# Mutating a nanobody against a MarR family regulator

The target was a MarR family transcriptional regulator from Actinomycetota.

Target sequence: MRNEPEPNWLDDEEMDAWIQVAILLSRLPHALDAQLLRDAQLTHFEYEVLASLSEAPDRTLRMSTLAELANGSLSRLSHVVTRLEKREWVQRRPCPEDGRYTNASLTGAGWDKVVETAPGYAANVRELVVDRLSRAQLRQLAAIGRRINGIPPGSRQPTAYRSSTTPDSKARD

Starting nanobody, numbered sequentially along the chain: DVQLQASGGGSVQAGGSLRLSCVASQNLSSNVARGWYRQVPGSQRERVALIFRRNSDYAGSVEGRFTISRDNAKNSIYLQMNNLKPEDSAVYYCRALDNKVYWGQGTQVTVSS

This is the structural model for those sequences.
Amino acid sequence: MRNEPEPNWLDDEEMDAWIQVAILLSRLPHALDAQLLRDAQLTHFEYEVLASLSEAPDRTLRMSTLAELANGSLSRLSHVVTRLEKREWVQRRPCPEDGRYTNASLTGAGWDKVVETAPGYAANVRELVVDRLSRAQLRQLAAIGRRINGIPPGSRQPTAYRSSTTPDSKARD
Amino acid sequence: DVQLQASGGGSVQAGGSLRLSCVASQNLSSNVARGWYRQVPGSQRERVALIFRRNSDYAGSVEGRFTISRDNAKNSIYLQMNNLKPEDSAVYYCRALDNKVYWGQGTQVTVSS
């Protein structure tokens, strides 16, 4: 806690910045869901699960790692994975190295689903965010995001948006 | 619109190797799925190899013998075909899936026994 006797209220400029973030948090998830539901019969979170697996070595991640997409909620993730399993896009199996843990793997059909869905998703992200910004604003947005999402005490790994998986970096690997 | 230009086909004896190339008219991100398909007369095109982001996928009949690769600096993908068999004889097409599907022209591969 900030140890002040009264709240450290946001000033007008700080409040305006926060309001813009709050509007994005309200409107952007809805817009992302709308495009994916229309074009691919997926929610945004379902697509993020599939996309994250598609980037992973052997198209496989431990469920606990994948739960980062749900802010650590294995319960929420497991519900979604069950739906994706019913569609035969994902399979769960015990981790070979330690049977107490469960891995989620992308099936061939699931991989094909990501491949066909990715172009429309990218076009929607461009329309909603990327193409509205100058190159300088885009660089600032990335810097702001990294700063707000800084490394807490102890390390954590990025999700499907890992910087190491950018097209240029991945192509050179 | 993207133009794809395939090359590298030819005739070889069984057990030989060929390398196909496909150059795109513009830079394509690794988020654009790219691949090779083949077709014999009277049959549908079948997927041979696909590269998308970090991963590649192969038809079972070519796994271990063919390798797809990508060179973004040259806007190109390649198909290295080793230990060729007469069954691999076909017209080979490259494909890109961006906002729509783009096909290159075919290049003939003929493997004689």

All structures and binding outcomes here were computed predictions, not measurements.

## 1. N55S+L97I+N99T

Relative to the starting nanobody, N55S+L97I+N99T was predicted to be highly beneficial for binding. In CDR2, N55 had hydrogen-bonded to the target's S54 backbone and rested against its R59 and W111; serine hydrogen-bonded to R59 instead. In CDR3, I97 kept leucine's contact with target V115, while T99 settled onto target P119, which asparagine had only grazed. Threonine's methyl group may have suited the proline ring, but the pose shifted and no mutation was isolated. This variant became the current lead.

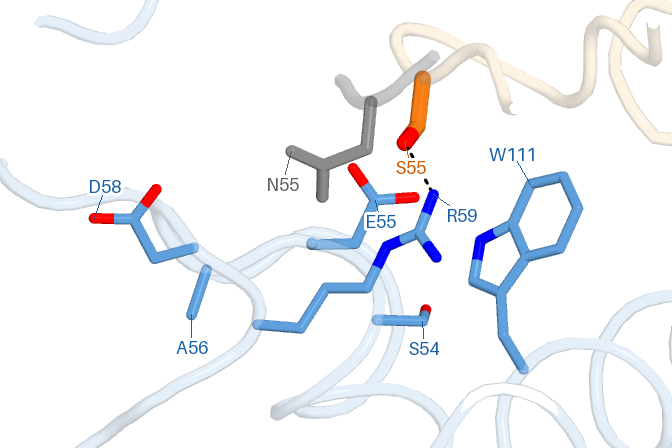
N55S near target S54, R59 and W111, with the old side chain gray, the new one orange and target residues blue. In every panel, a dashed line is a polar contact in that particular model; only those that persist from model to model count as bonds in the text.

## 2. F52W+D98L

By the model's reckoning, F52W+D98L was a weaker binder than the current lead. Tryptophan covered the same target patch as phenylalanine (W111, V114, V115 and A118), and position 98 still only brushed target P119. However, the binder shifted and its I97 lost target V115, perhaps the cost of accommodating a larger ring in this background.

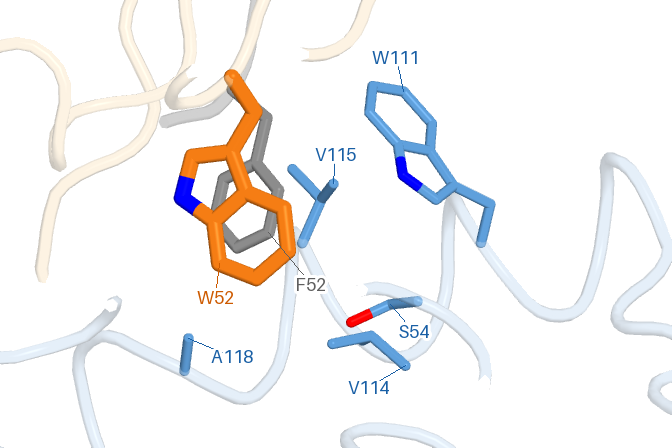
F52W beside target W111, V114, V115 and A118.

## 3. A33R+R53L+S56D

With A33R+R53L+S56D engineered in, the nanobody was expected to be a far looser partner, and it could not be placed reliably. In the lead, CDR1's A33 lay against target V115, R53 formed a salt bridge with target E55, and S56 skimmed target R59. Crowding the valine with arginine or removing the bridge could each have hurt.

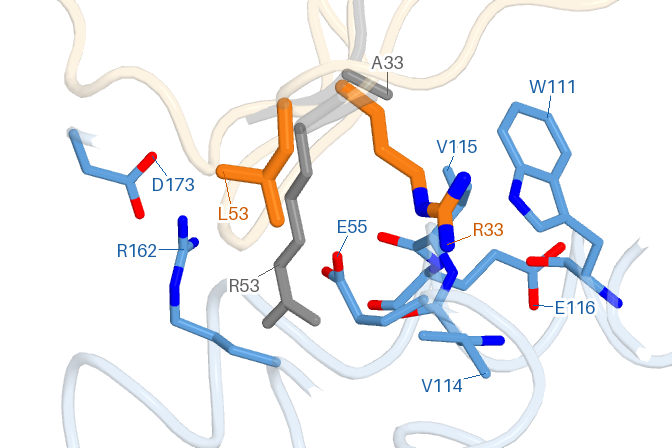
R53L and A33R laid onto the lead's pose, near target E55 and V115.

## 4. D57E+I97L+D98S

D57E+I97L+D98S was predicted to be strongly detrimental to binding. E57 preserved aspartate's salt bridge to target R59 and its contact with W111, L97 reached target E116 as well as V115, and position 98 stayed peripheral. The pose moved, but the contacts did not explain so large a loss.

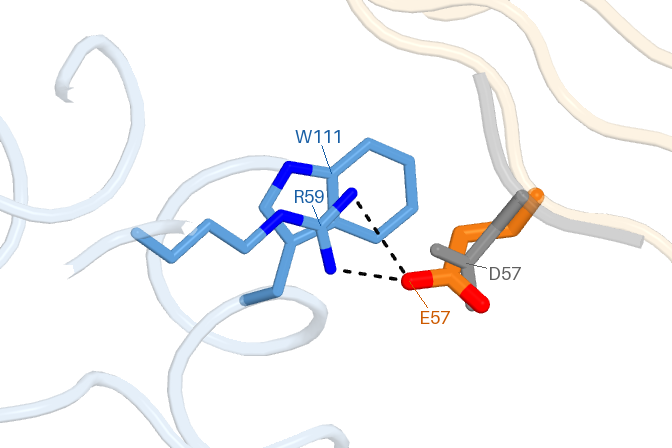
D57E with target R59 and W111.

## 5. S56H+D57R+T99N

The S56H+D57R+T99N variant was modelled as a much weaker binder than the current lead, with no dependable pose. Reversing the charge of D57 would have turned its salt bridge with target R59 into a repulsion, a plausible cause. The variant also enlarged the binder's S56 and gave up the threonine that sat on target P119.

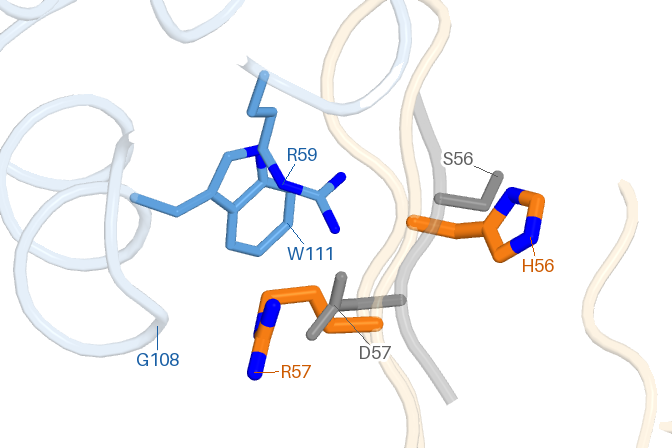
D57R and S56H near target R59, G108 and W111.

## 6. A33G+V101D

Carrying A33G+V101D, the nanobody was expected to be a tighter partner. Glycine largely gave up alanine's contact with target V115, and position 101 made no consistent contact before or after. The pose shifted: the binder's R95 gained a salt bridge with target E116, and D57 packed against target R59, though it also approached the like-charged D112. Meanwhile L50 lost target V115 and F52 lost target V114. The benefit was probably indirect, and both mutations entered the lead.

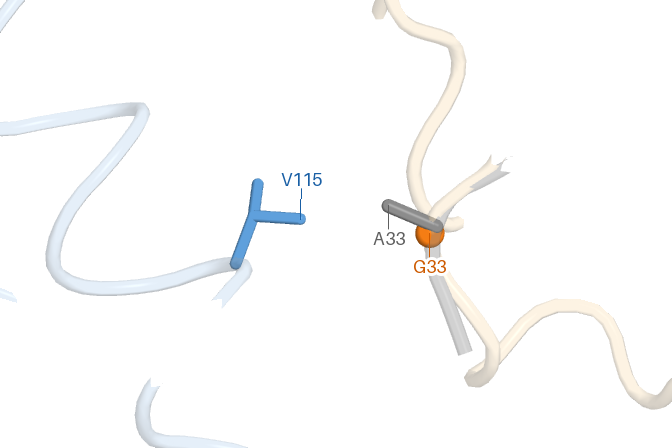
A33G next to target V115.

## 7. G33K+F52K+R54D

Against the new lead, G33K+F52K+R54D was computed to be very damaging to binding, and no credible pose emerged. F52 had covered target W111, V115 and A118, whereas G33 and R54 made only glancing contacts. Lysines at 33 and 52 would have brought charge to a largely nonpolar surface, probably at a heavy desolvation cost.

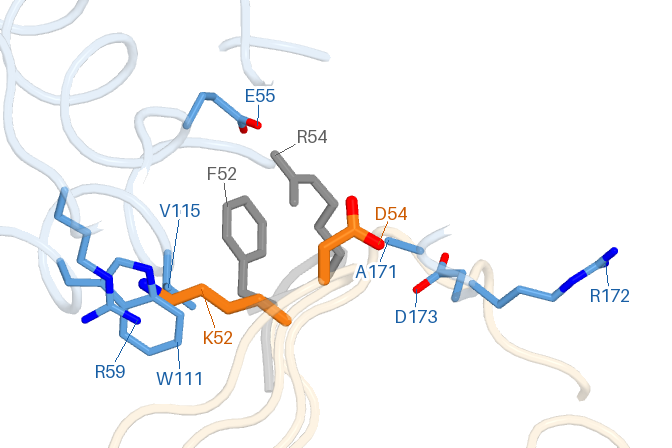
F52K and R54D laid onto the lead's pose, with target E55, W111, V115 and D173.

## 8. L50K+D57N+T99S

The model made L50K+D57N+T99S a far weaker binder and could not settle on a placement. All three positions had been engaged: L50 on target W111, D57 bridging to target R59, and T99 on target P119. Adding charge at the first, neutralizing the second and removing a methyl from the third could all have contributed.

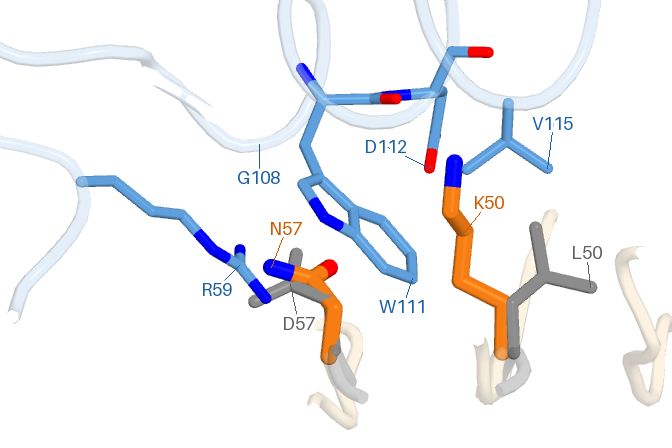
D57N and L50K laid onto the lead's pose, near target R59, W111 and D112.

## 9. I97E+T99N

Introducing I97E+T99N was predicted to give the target a looser partner. I97 had rested on target V115 and E116, and T99 on target P119. The variant adopted a different pose, with E97 just reaching target A56 and P57 and N99 lacking a stable contact. Glutamate was presumably unwelcome beside a valine and another glutamate.

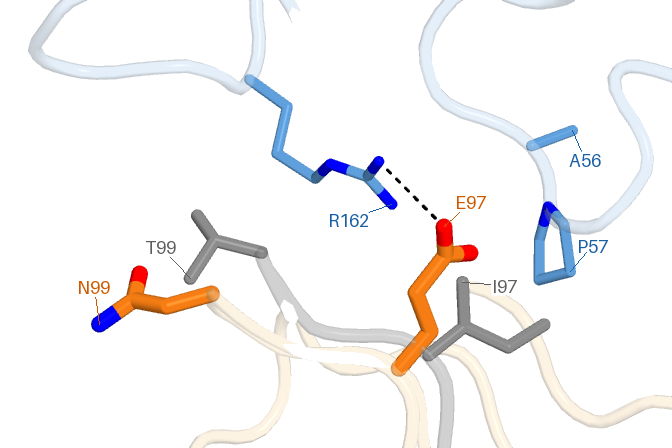
I97E and T99N, with the old binder laid onto the variant's pose, near target A56, P57 and R162.

## 10. F52Q+R95H+D98H

F52Q+R95H+D98H was predicted to harm binding severely, leaving the pose uncertain. Glutamine replaced the aromatic ring on the target's W111 patch with a polar group, while histidine, short and mostly neutral, was unlikely to keep R95's bridge to target E116. D98 had little contact to lose.

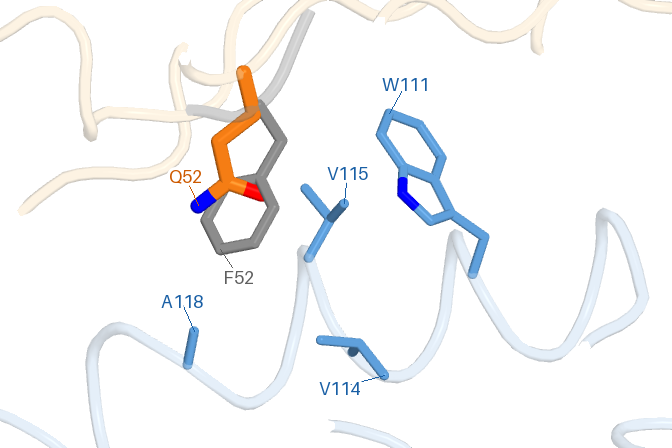
F52Q laid onto the lead's pose, beside target W111, V114, V115 and A118.

## 11. S55N+I97L+D98L

As modelled, S55N+I97L+D98L bound much more weakly than the current lead and had no trustworthy pose. It reverted S55, which hydrogen-bonded to target R59, and I97, which lay on target V115 and E116. This suggested that at least one of those early mutations mattered, although D98L confounded the comparison.

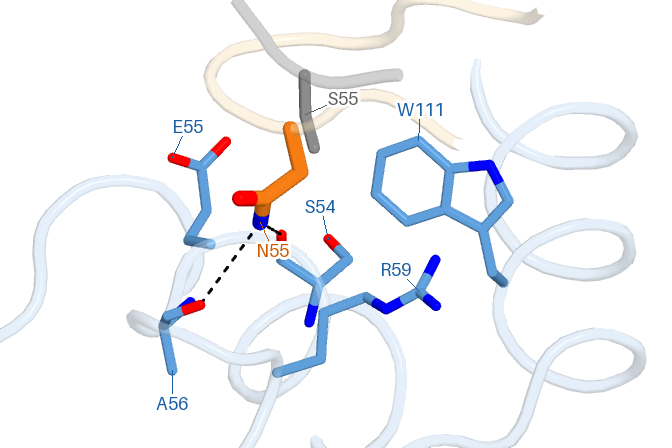
S55N near target S54, R59 and W111.

## 12. I51L+R54L

With I51L+R54L built in, the nanobody was expected to hold the target more loosely. Position 51 still only grazed target W111, and L54 lost arginine's faint contact with target S164. Elsewhere, L50 gained target D112 and V115, while D57 stopped packing against target R59. These mixed changes offered no clear explanation.

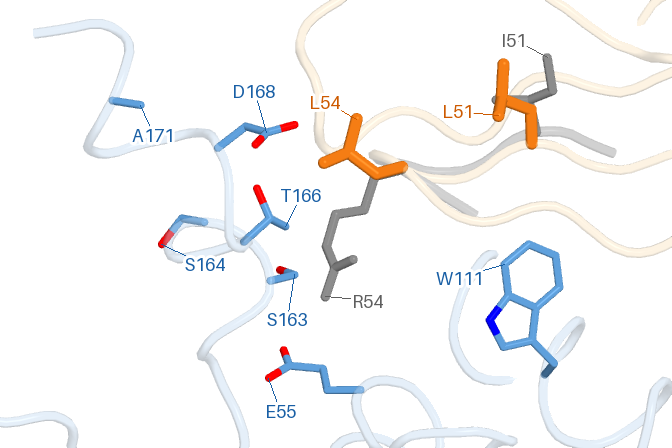
R54L and I51L with target W111, S163 and S164.

## 13. F52M+S55Q+D57M

Relative to the current lead, F52M+S55Q+D57M was computed to be highly detrimental. M52 kept target W111 and V115 but lost A118, and in the shifted pose L50 came off target W111. Q55 and M57 both touched that tryptophan, yet the hydrogen bond and salt bridge to target R59 were gone. Methionine's packing on target R59 and G108 apparently did not compensate.

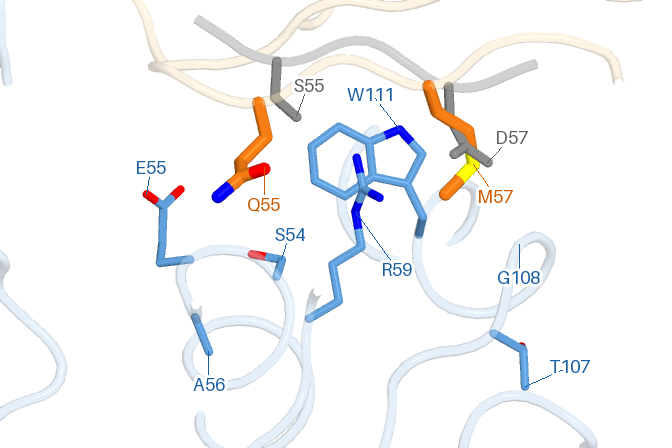
D57M and S55Q near target R59, G108 and W111.

## 14. R53H+S55E+R95K

By the model's estimate, R53H+S55E+R95K was a far weaker binder, without a well-defined pose. The original residues had all made polar interactions: R53 with target E55, S55 with target R59, and R95 with target E116. Lysine kept the charge but perhaps lacked the reach, and glutamate may have been too large for the binder's position 55.

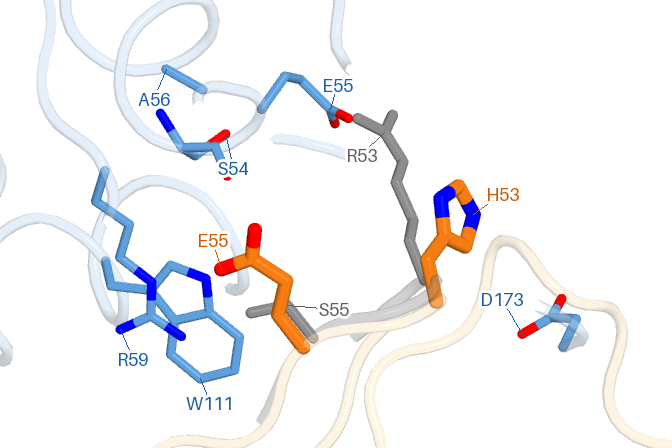
S55E and R53H laid onto the lead's pose, near target E55, R59 and W111.

## 15. R53K+D98Y

Engineering in R53K+D98Y was predicted to make the nanobody a looser partner. K53 retained the bridge to target E55 and added a hydrogen bond to the target's S163 backbone, L50 gained target V115, and Y98 scarcely reached target P119. Nothing in these contacts accounted for the decline.

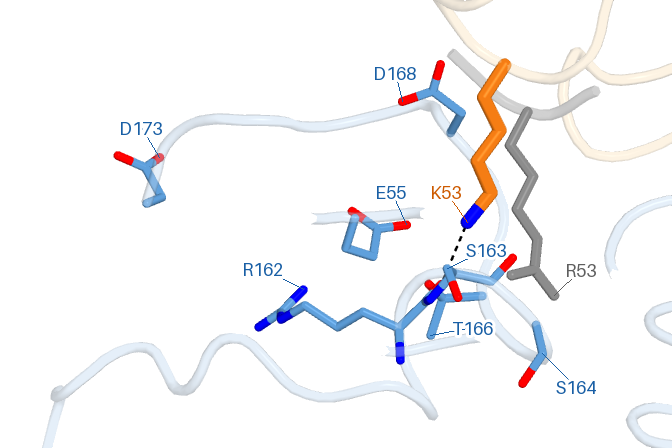
R53K with target E55 and S163.

## 16. F52H+S56G+D98P

F52H+S56G+D98P was expected to be very unfavorable for binding, and no reliable complex was found. Histidine offered the target's W111 patch a more polar ring than phenylalanine. Glycine might have loosened the backbone through which S56 hydrogen-bonded to target R59, and proline might have distorted CDR3.

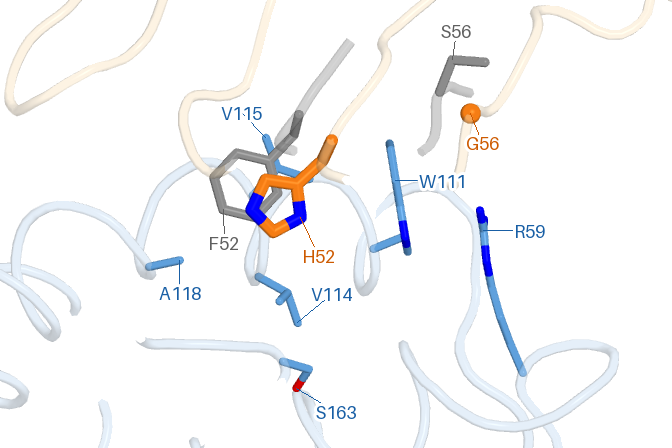
F52H and S56G near target R59, W111, V115 and A118.

## 17. F52W+R54A+D98L

The model judged F52W+R54A+D98L a stronger binder than the current lead. W52 kept target W111 and V115 and exchanged A118 for V114. A54 lost arginine's marginal contact with target S164, and L98 remained peripheral. L50 gained target D112 and V115, and R53 settled against target S163, while D57 lost its packing on target R59 but kept the salt bridge.

F52W+D98L had been unfavorable in variant 2, so its effect seemed to depend on context: R54A, the intervening A33G+V101D, or both. All three mutations were kept.

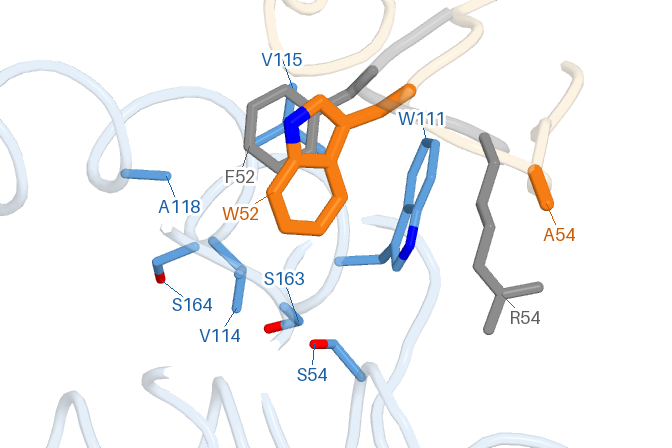
F52W and R54A with target W111, V114, V115, S163 and S164.

## What the predictions favor

The best design overall was variant 17, predicted to bind far better than the start, with a confidently modelled interface. It carried A33G+F52W+R54A+N55S+L97I+D98L+N99T+V101D.

Final sequence: DVQLQASGGGSVQAGGSLRLSCVASQNLSSNVGRGWYRQVPGSQRERVALIWRASSDYAGSVEGRFTISRDNAKNSIYLQMNNLKPEDSAVYYCRAILTKDYWGQGTQVTVSS

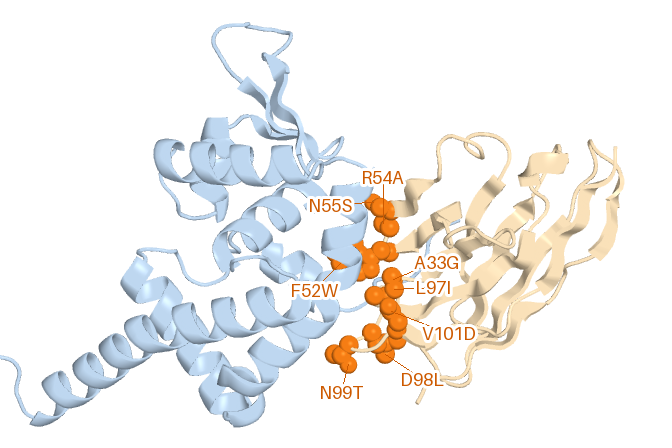
The final complex, with the target pale blue, the binder pale orange and side chains that differ from the start as orange spheres.

The predictions favored nonpolar cover for the target helix bearing W111, V114, V115 and P119. On the binder, that meant leucine at 50, a large hydrophobic aromatic at 52, and the β-branched I97 and T99.

Around this core they favored complementary charges: the binder's D57 with target R59, R95 with target E116, and the never-mutated framework R47 with target D112. Small serines suited the binder's positions 55 and 56, finally resting on target W111 and making a backbone hydrogen bond to target R59, respectively. Arginine stayed at 53, where it ended up hydrogen-bonded to the target's S163 backbone. Binder positions 33, 54, 98 and 101 made little direct contact, though they may have influenced the pose.

Because mutations always came in groups, each preference remained an inference. On that footing, the predictions argued against putting charged or polar side chains at binder positions 50, 52 and 97, adding bulk at 33 or 55, and replacing D57 or R95, even with a residue of the same charge.